# Mutating a nanobody against a lipoic acid-binding regulatory protein

The target, a lipoic acid-binding regulatory protein from Thermodesulfobacteriota, possibly a single domain of it: MTDSSADNSTGTPCRPEINYPCIWEYRVIGTDRQRLTEIIMSACEPAVPTIRDGNRSSQGRYCSVNATVEVSSEDMRLAIFARISNNPEIKLVI

The starting nanobody (VHH), numbered sequentially rather than by an antibody scheme: QVQLVESGGGLVQAGGSLRLSCAASGSGVSIGIMGWYRQAPGKQRELVAAIKANGDTFYADSVKGRFTLSRDNAKNTVYLQMNSLKPEDTAVYYCNVNRGINYWGQGTQVTVSS

The predicted pose of the binder on its target:
Amino acid sequence: MTDSSADNSTGTPCRPEINYPCIWEYRVIGTDRQRLTEIIMSACEPAVPTIRDGNRSSQGRYCSVNATVEVSSEDMRLAIFARISNNPEIKLVI
Amino acid sequence: QVQLVESGGGLVQAGGSLRLSCAASGSGVSIGIMGWYRQAPGKQRELVAAIKANGDTFYADSVKGRFTLSRDNAKNTVYLQMNSLKPEDTAVYYCNVNRGINYWGQGTQVTVSS
Repeated sequence: MTDSSADNSTGTPCRPEINYPCIWEYRVIGTDRQRLTEIIMSACEPAVPTIRDGNRSSQGRYCSVNATVEVSSEDMRLAIFARISNNPEIKLVI
Repeated sequence: QVQLVESGGGLVQAGGSLRLSCAASGSGVSIGIMGWYRQAPGKQRELVAAIKANGDTFYADSVKGRFTLSRDNAKNTVYLQMNSLKPEDTAVYYCNVNRGINYWGQGTQVTVSS
């Protein structure tokens, strides 16, 4: 049985420790910035995210939106992720 | 906690094919977005392909039409079929699961010789 405290020699990153509450960032890709913003705002309720425009794809077909929001628990963080990711208007969450 | 086991890498000649697999296990292994990233020496890690829980897929432009990502929900496993391989596809390929935080596999080397 391997003690997890001993593993610092691999090239593969370990999962970071997350202490709640914390500010979490979601990077969201789609085709309509207004809709991405609406979906993210709804997914975060009752919390209010700070939303900033991200990069545009080189072909201009996709846009991204970055959202930061305070999350109070892992359950909250995962619920927001799922609400965003499962929306068919969302191309990808990074 | 999610654990990822990758397999299928190796050495192949240009024009050849490889199939990578990644099995996810652990508590709550259902399911965010699964996919593959790659990193060539001296370059930044880049997304190759991803598949959402609902089955929607996304491919980097450099691999679209040559690589196919599929998901076996019964086994919590994703497969990356890589056809028409080129030397520029040479990289360490990492399995990824994103459930609001990213989990990474150890990586598997793919080397495409000319």

The site joins a target helix bearing R77, L78, F81 and S85 to strand residues W24 and K91 to I94, with loops alongside. The nanobody approaches through all three complementarity-determining regions (CDRs). Nothing here is measured in a laboratory; structures and outcomes alike are computed. Each round mutates the best design so far, called the parent.

## Round 1: I33W + T57Y + G100Y

In CDR1, I33 rests against target F81, L92 and V93. CDR2's T57 grazes target K91, and CDR3's G100 makes backbone hydrogen bonds to target W24 and R77. With all three aromatic, the variant scores far below the parent and has no reliable binding geometry. The rings may overcrowd the interface, though none can be blamed individually.

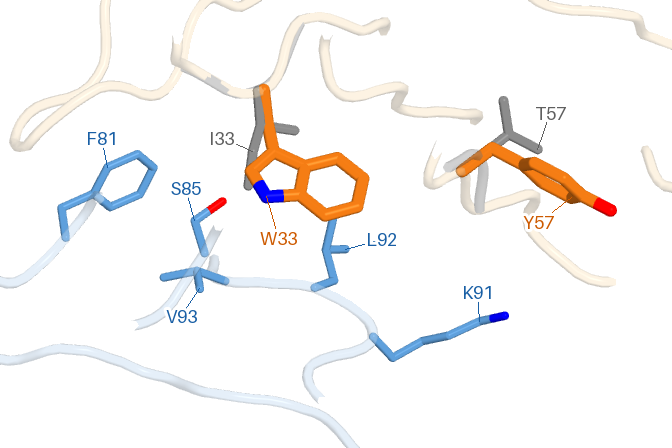
I33W + T57Y laid onto the parent's pose near target F81, K91 and L92, with old side chains gray, new ones orange and target residues blue. Here and below, any dashes link polar atoms that lie close in one sampled model; a bond that most other predictions lack is treated as absent in the text.

## Round 2: K52E + I101L

K52 of CDR2 hydrogen-bonds to the backbone of target S85 and I90, while CDR3's I101 lies against target P16, I18, W24 and R77. Predicted affinity falls sharply, and the binder cannot be placed with confidence. Glutamate cannot donate hydrogen bonds to backbone carbonyls as lysine does, a plausible cause, although leucine may contribute.

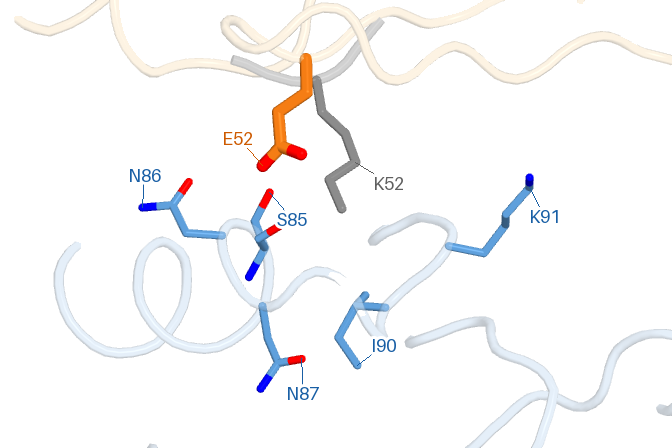
K52E overlaid on the parent's pose, beside target S85 and I90.

## Round 3: F58W + R99I

CDR2's F58 contacts target Y62, K91 and L92, and CDR3's R99 only brushes target R77, L78 and F81. This variant ranks far higher and becomes the parent. The binder repositions: W58 retains only L92, while I99 meets L78 and forms a backbone hydrogen bond to R77. Binder I31 gains target L78 and A82, and binder N54 bonds to the target N86 backbone, although I33 loses L92 and G100 loses its W24 bond. Isoleucine plausibly suits this greasy helix face better than arginine beside target R77, but neither mutation is tested alone.

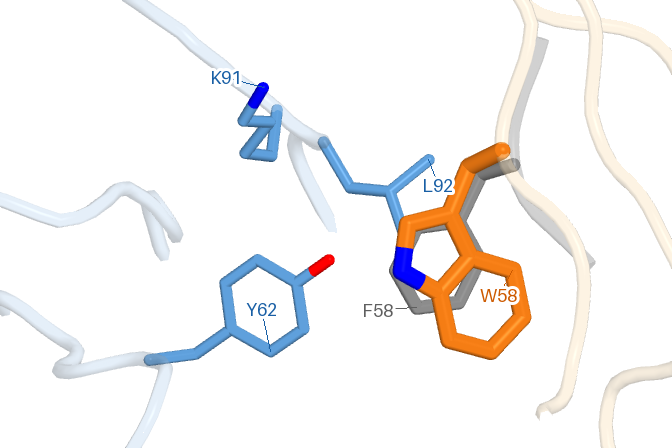
F58W with target Y62, K91 and L92.

## Round 4: S27R

S27 in CDR1 makes only marginal contact with target E74. Arginine is predicted to improve binding and is carried forward. It lies along E74 and forms salt bridges with both E74 and target D75. Reaching this acidic pair probably outweighs two lost contacts, binder I31 with target L78 and binder I101 with target R77.

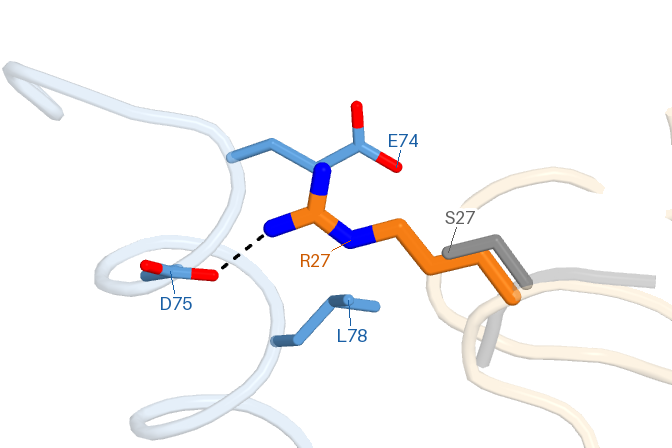
S27R near target E74, D75 and L78.

## Round 5: R27L + I33T

In the parent, R27 pairs with those acids, and I33 touches target F81 and V93. The double mutant underperforms badly in silico. L27 turns to target L78, T33 hydrogen-bonds to target S85, and binder I31 trades target F81 for L78. A few contacts appear elsewhere, but apparently cannot replace the salt bridges and the nonpolar cover over F81.

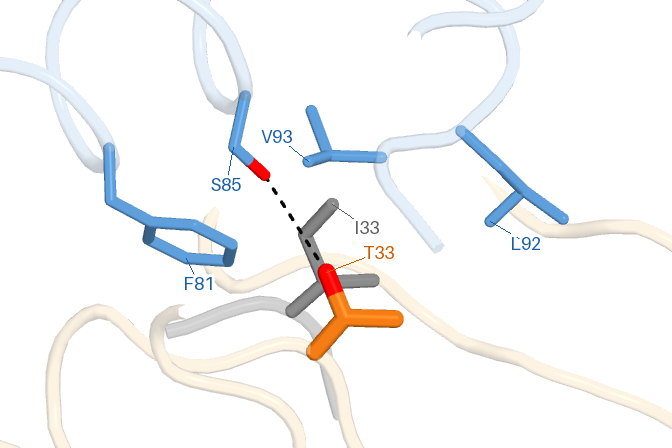
I33T among target F81, S85, L92 and V93.

## Round 6: G32F + A50I + N54I

CDR1's G32 and CDR2's A50 skim target F81 and L92, respectively, while N54 bonds to the target N86 backbone. The variant ranks lower than the parent. F32 finds no lasting partner, I50 reaches L92, and I54 leans on N86 without the hydrogen bond. Despite added packing elsewhere, losing that bond or glycine's flexibility may be costly.

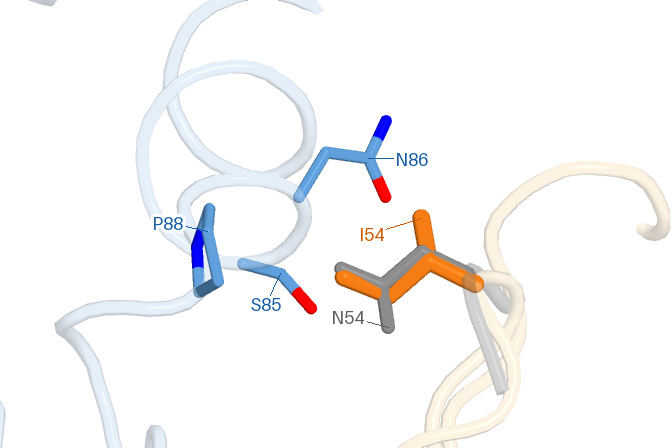
N54I beside target S85, N86 and P88.

## Round 7: W58M

The parent's W58 touches only target L92. Methionine leaves predicted affinity essentially unchanged, so tryptophan stays. M58 reaches target Y62, K91 and L92, suggesting that this position accepts different large hydrophobic side chains and that extra contacts need not help.

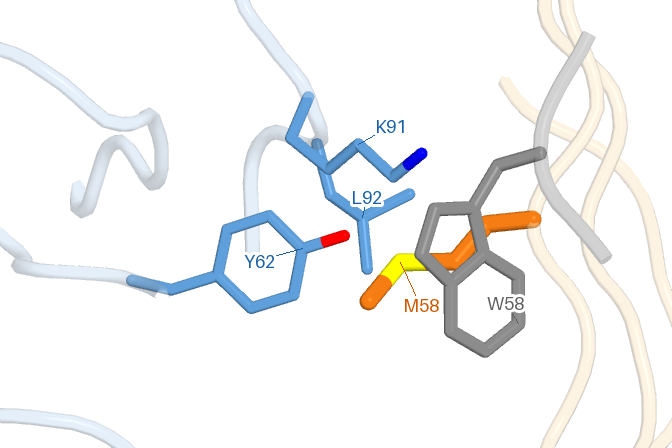
W58M against target Y62, K91 and L92.

## Round 8: I33L + K52L

I33 sits on target F81 and V93, and K52 now bonds to the backbone of target S85, N87 and I90. The two leucines score far below the parent, with no dependable complex emerging. Leucine cannot supply lysine's hydrogen bonds, and its different branching may fit poorly at 33.

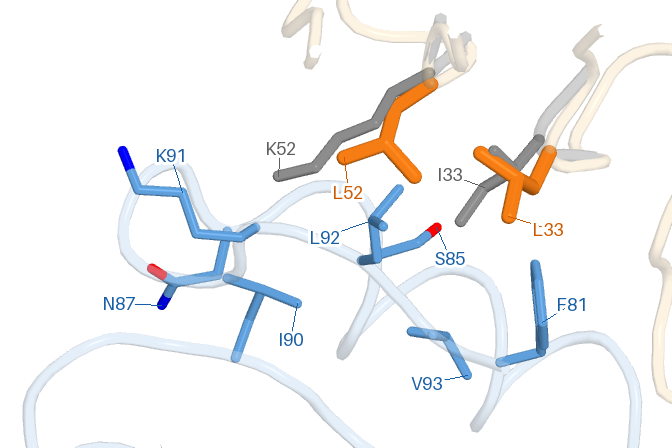
I33L + K52L superimposed on the parent's pose, near target F81, S85, N87 and I90.

## Round 9: I31L + I33T + Y103H

CDR1's I31 covers target F81 and A82, I33 covers target F81 and V93, and CDR3's Y103 has no persistent contact. Together the mutations are predicted to impair binding severely. L31 keeps only A82, T33 again bonds to target S85, and H103 remains unengaged. Binder N98 also leaves F81, so uncovering this ring is a likely cause, even though G100 regains its bond to target W24.

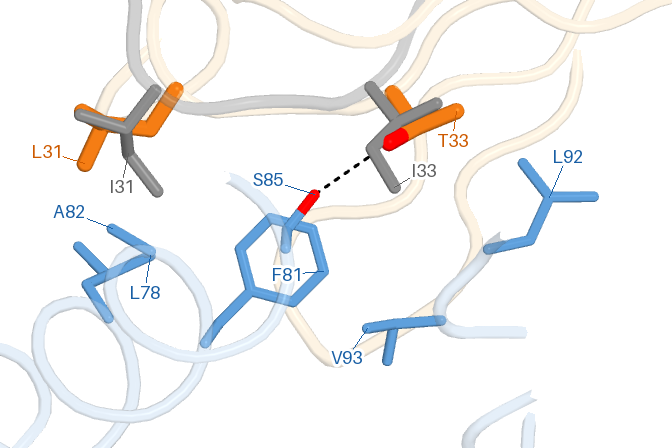
I31L + I33T around target F81, A82 and S85.

## Round 10: K52W + I99R + G100S

K52 holds the target backbone, I99 engages target R77 and L78, and G100 lightly touches target W24, R77 and F81. Predicted affinity drops steeply. The nanobody adopts another orientation, with W52 against target I29 and Y62 and neither R99 nor S100 making sustained contact. Removing CDR2 and CDR3 anchors together probably undoes the original arrangement.

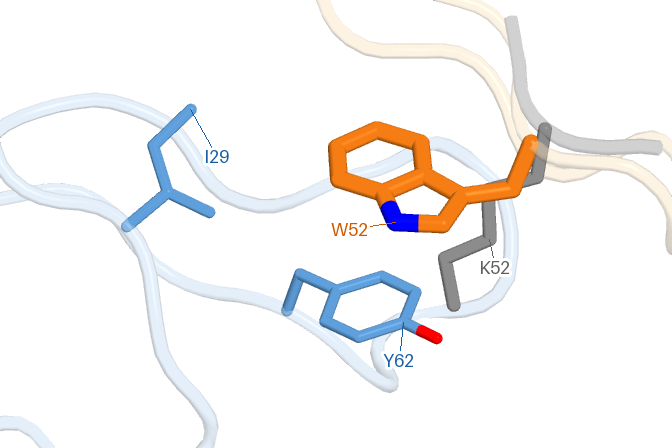
K52W near target I29 and Y62, with the old binder laid onto the new pose.

## Round 11: A50M + W58M + N98F

A50 scarcely reaches target L92, on which W58 rests. CDR3's N98 touches target F81 and hydrogen-bonds to the target V93 backbone. The combination outperforms the parent in silico and replaces it. In a slightly rearranged interface, M50 contacts L92, M58 contacts target K91 and L92, and F98 spans target F81, V93 and I94. Lost are the bond at 98, I33's contact with V93 and K52's bond to target N87. Since W58M alone is neutral, fuller hydrophobic coverage by M50, F98 or both is the likelier explanation.

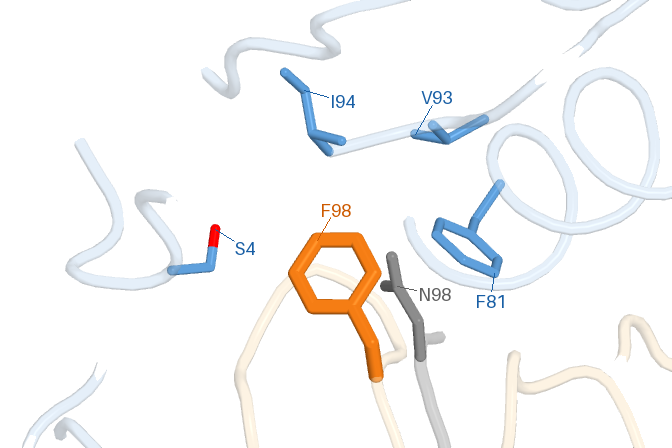
N98F beside target F81, V93 and I94.

## Round 12: I33L

In the new parent, I33 contacts only target F81. Its isomer leucine ranks far lower. L33 moves to target L92, which binder M50 no longer touches, and gains by R27 and I101 do not compensate. With hydrophobicity nearly unchanged, side-chain shape appears decisive.

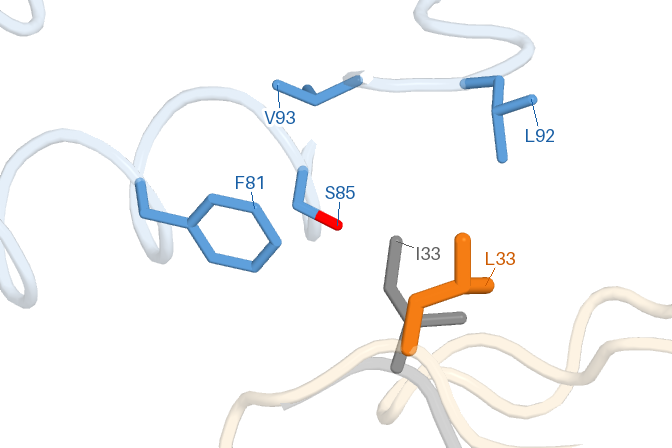
I33L with target F81, S85, L92 and V93.

## Round 13: I31Y + K52M

I31 lies across target L78, F81 and A82, and K52 bonds to the backbone of target S85 and I90. The pair is predicted to impair binding greatly, leaving the docking uncertain. Tyrosine may be too large against the helix, and methionine approximates lysine's length without its hydrogen-bonding amine.

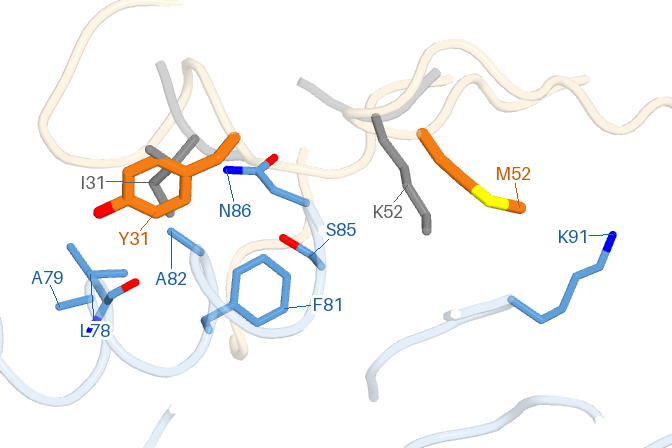
I31Y + K52M near target L78, F81, A82 and S85.

## Round 14: I33E

Glutamate replaces the isoleucine resting on target F81, and the variant scores far below the parent. As the binder moves, E33 touches target F81, L92 and V93 and hydrogen-bonds to target S85 and the V93 backbone, while binder I31 loses F81. These added contacts probably cannot pay for burying a charge in a nonpolar patch.

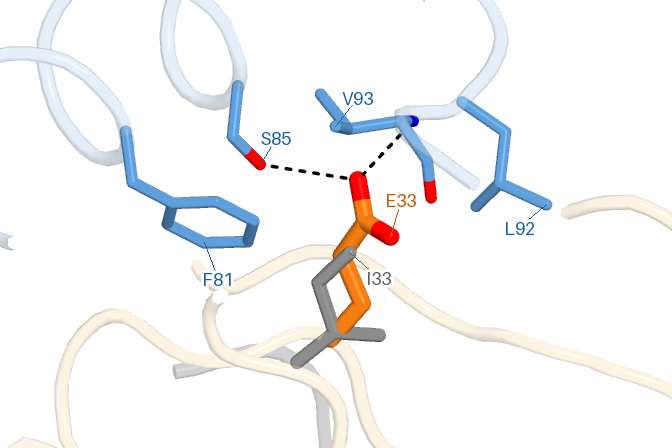
E33 replacing I33 among target F81, S85, L92 and V93.

## Round 15: G100V

G100 sits at the edge of contact with target W24, R77 and F81. With valine, predicted affinity falls a long way and no convincing placement remains. The loop may lack room for a side chain, or need a backbone conformation that only glycine adopts easily.

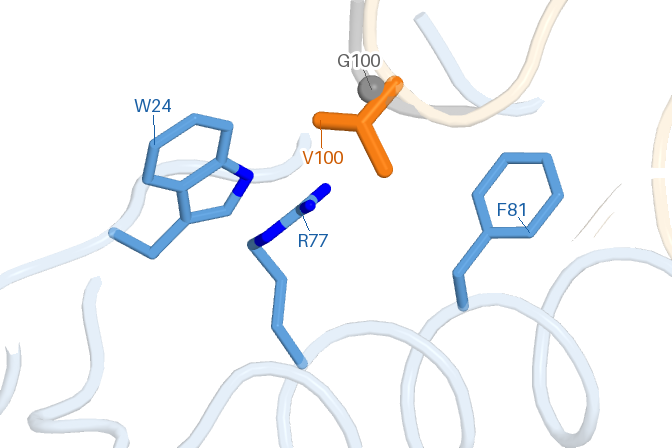
G100V facing target W24, R77 and F81.

## Round 16: R27K + I99V + G100Y

R27 touches target E74 and forms a salt bridge with D75, I99 engages target R77 and L78, and G100 lies near target W24. The variant underperforms heavily in silico and yields no trustworthy complex. Given round 15, losing glycine could suffice, so the two conservative mutations cannot be judged.

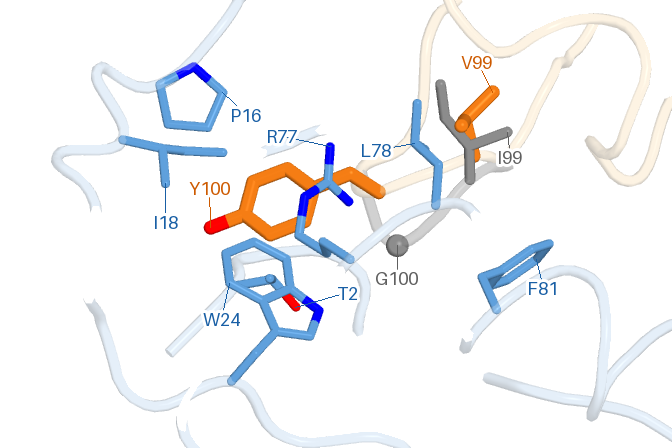
I99V + G100Y laid over the parent's pose, near target W24, R77, L78 and F81.

## The resulting design

The best design, from round 11, carries S27R + A50M + F58M + N98F + R99I. It ranks far higher than the start, with a confidently predicted interface.

Its sequence: QVQLVESGGGLVQAGGSLRLSCAASGRGVSIGIMGWYRQAPGKQRELVAMIKANGDTMYADSVKGRFTLSRDNAKNTVYLQMNSLKPEDTAVYYCNVFIGINYWGQGTQVTVSS

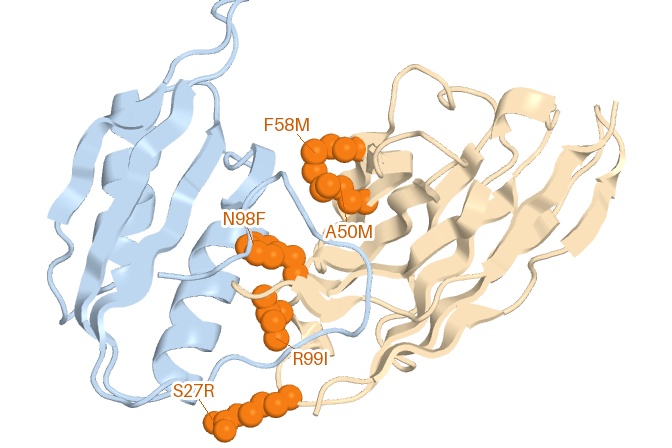
The final complex, with the target pale blue, the binder pale orange and side chains differing from the start as orange spheres.

## What the target asks of a binder

The predictions favor a closely fitted hydrophobic center. Binder I31, I33 and F98 surround target F81, I99 meets target L78, M50 and M58 cover target L92, and I101 rests on target P16 and W24. Position 58 accepts methionine or tryptophan, whereas every variant lacking isoleucine at 33 ranks far lower. Support for M50, F98 and I99 comes only from combined mutations.

Around this center, the predictions favor arginine at 27 facing target E74 and D75, lysine at 52 bonding to the backbone of target S85 and I90, and, more tentatively, asparagine at 54 beside target N86. Every variant replacing K52 fares far worse, though always with other mutations present.

They disfavor any tested side chain in place of G100, polar or differently shaped residues at 33, and changes that uncover target F81. Additional contacts alone do not reliably raise predicted affinity; the side chain's shape and chemistry must also suit the surface.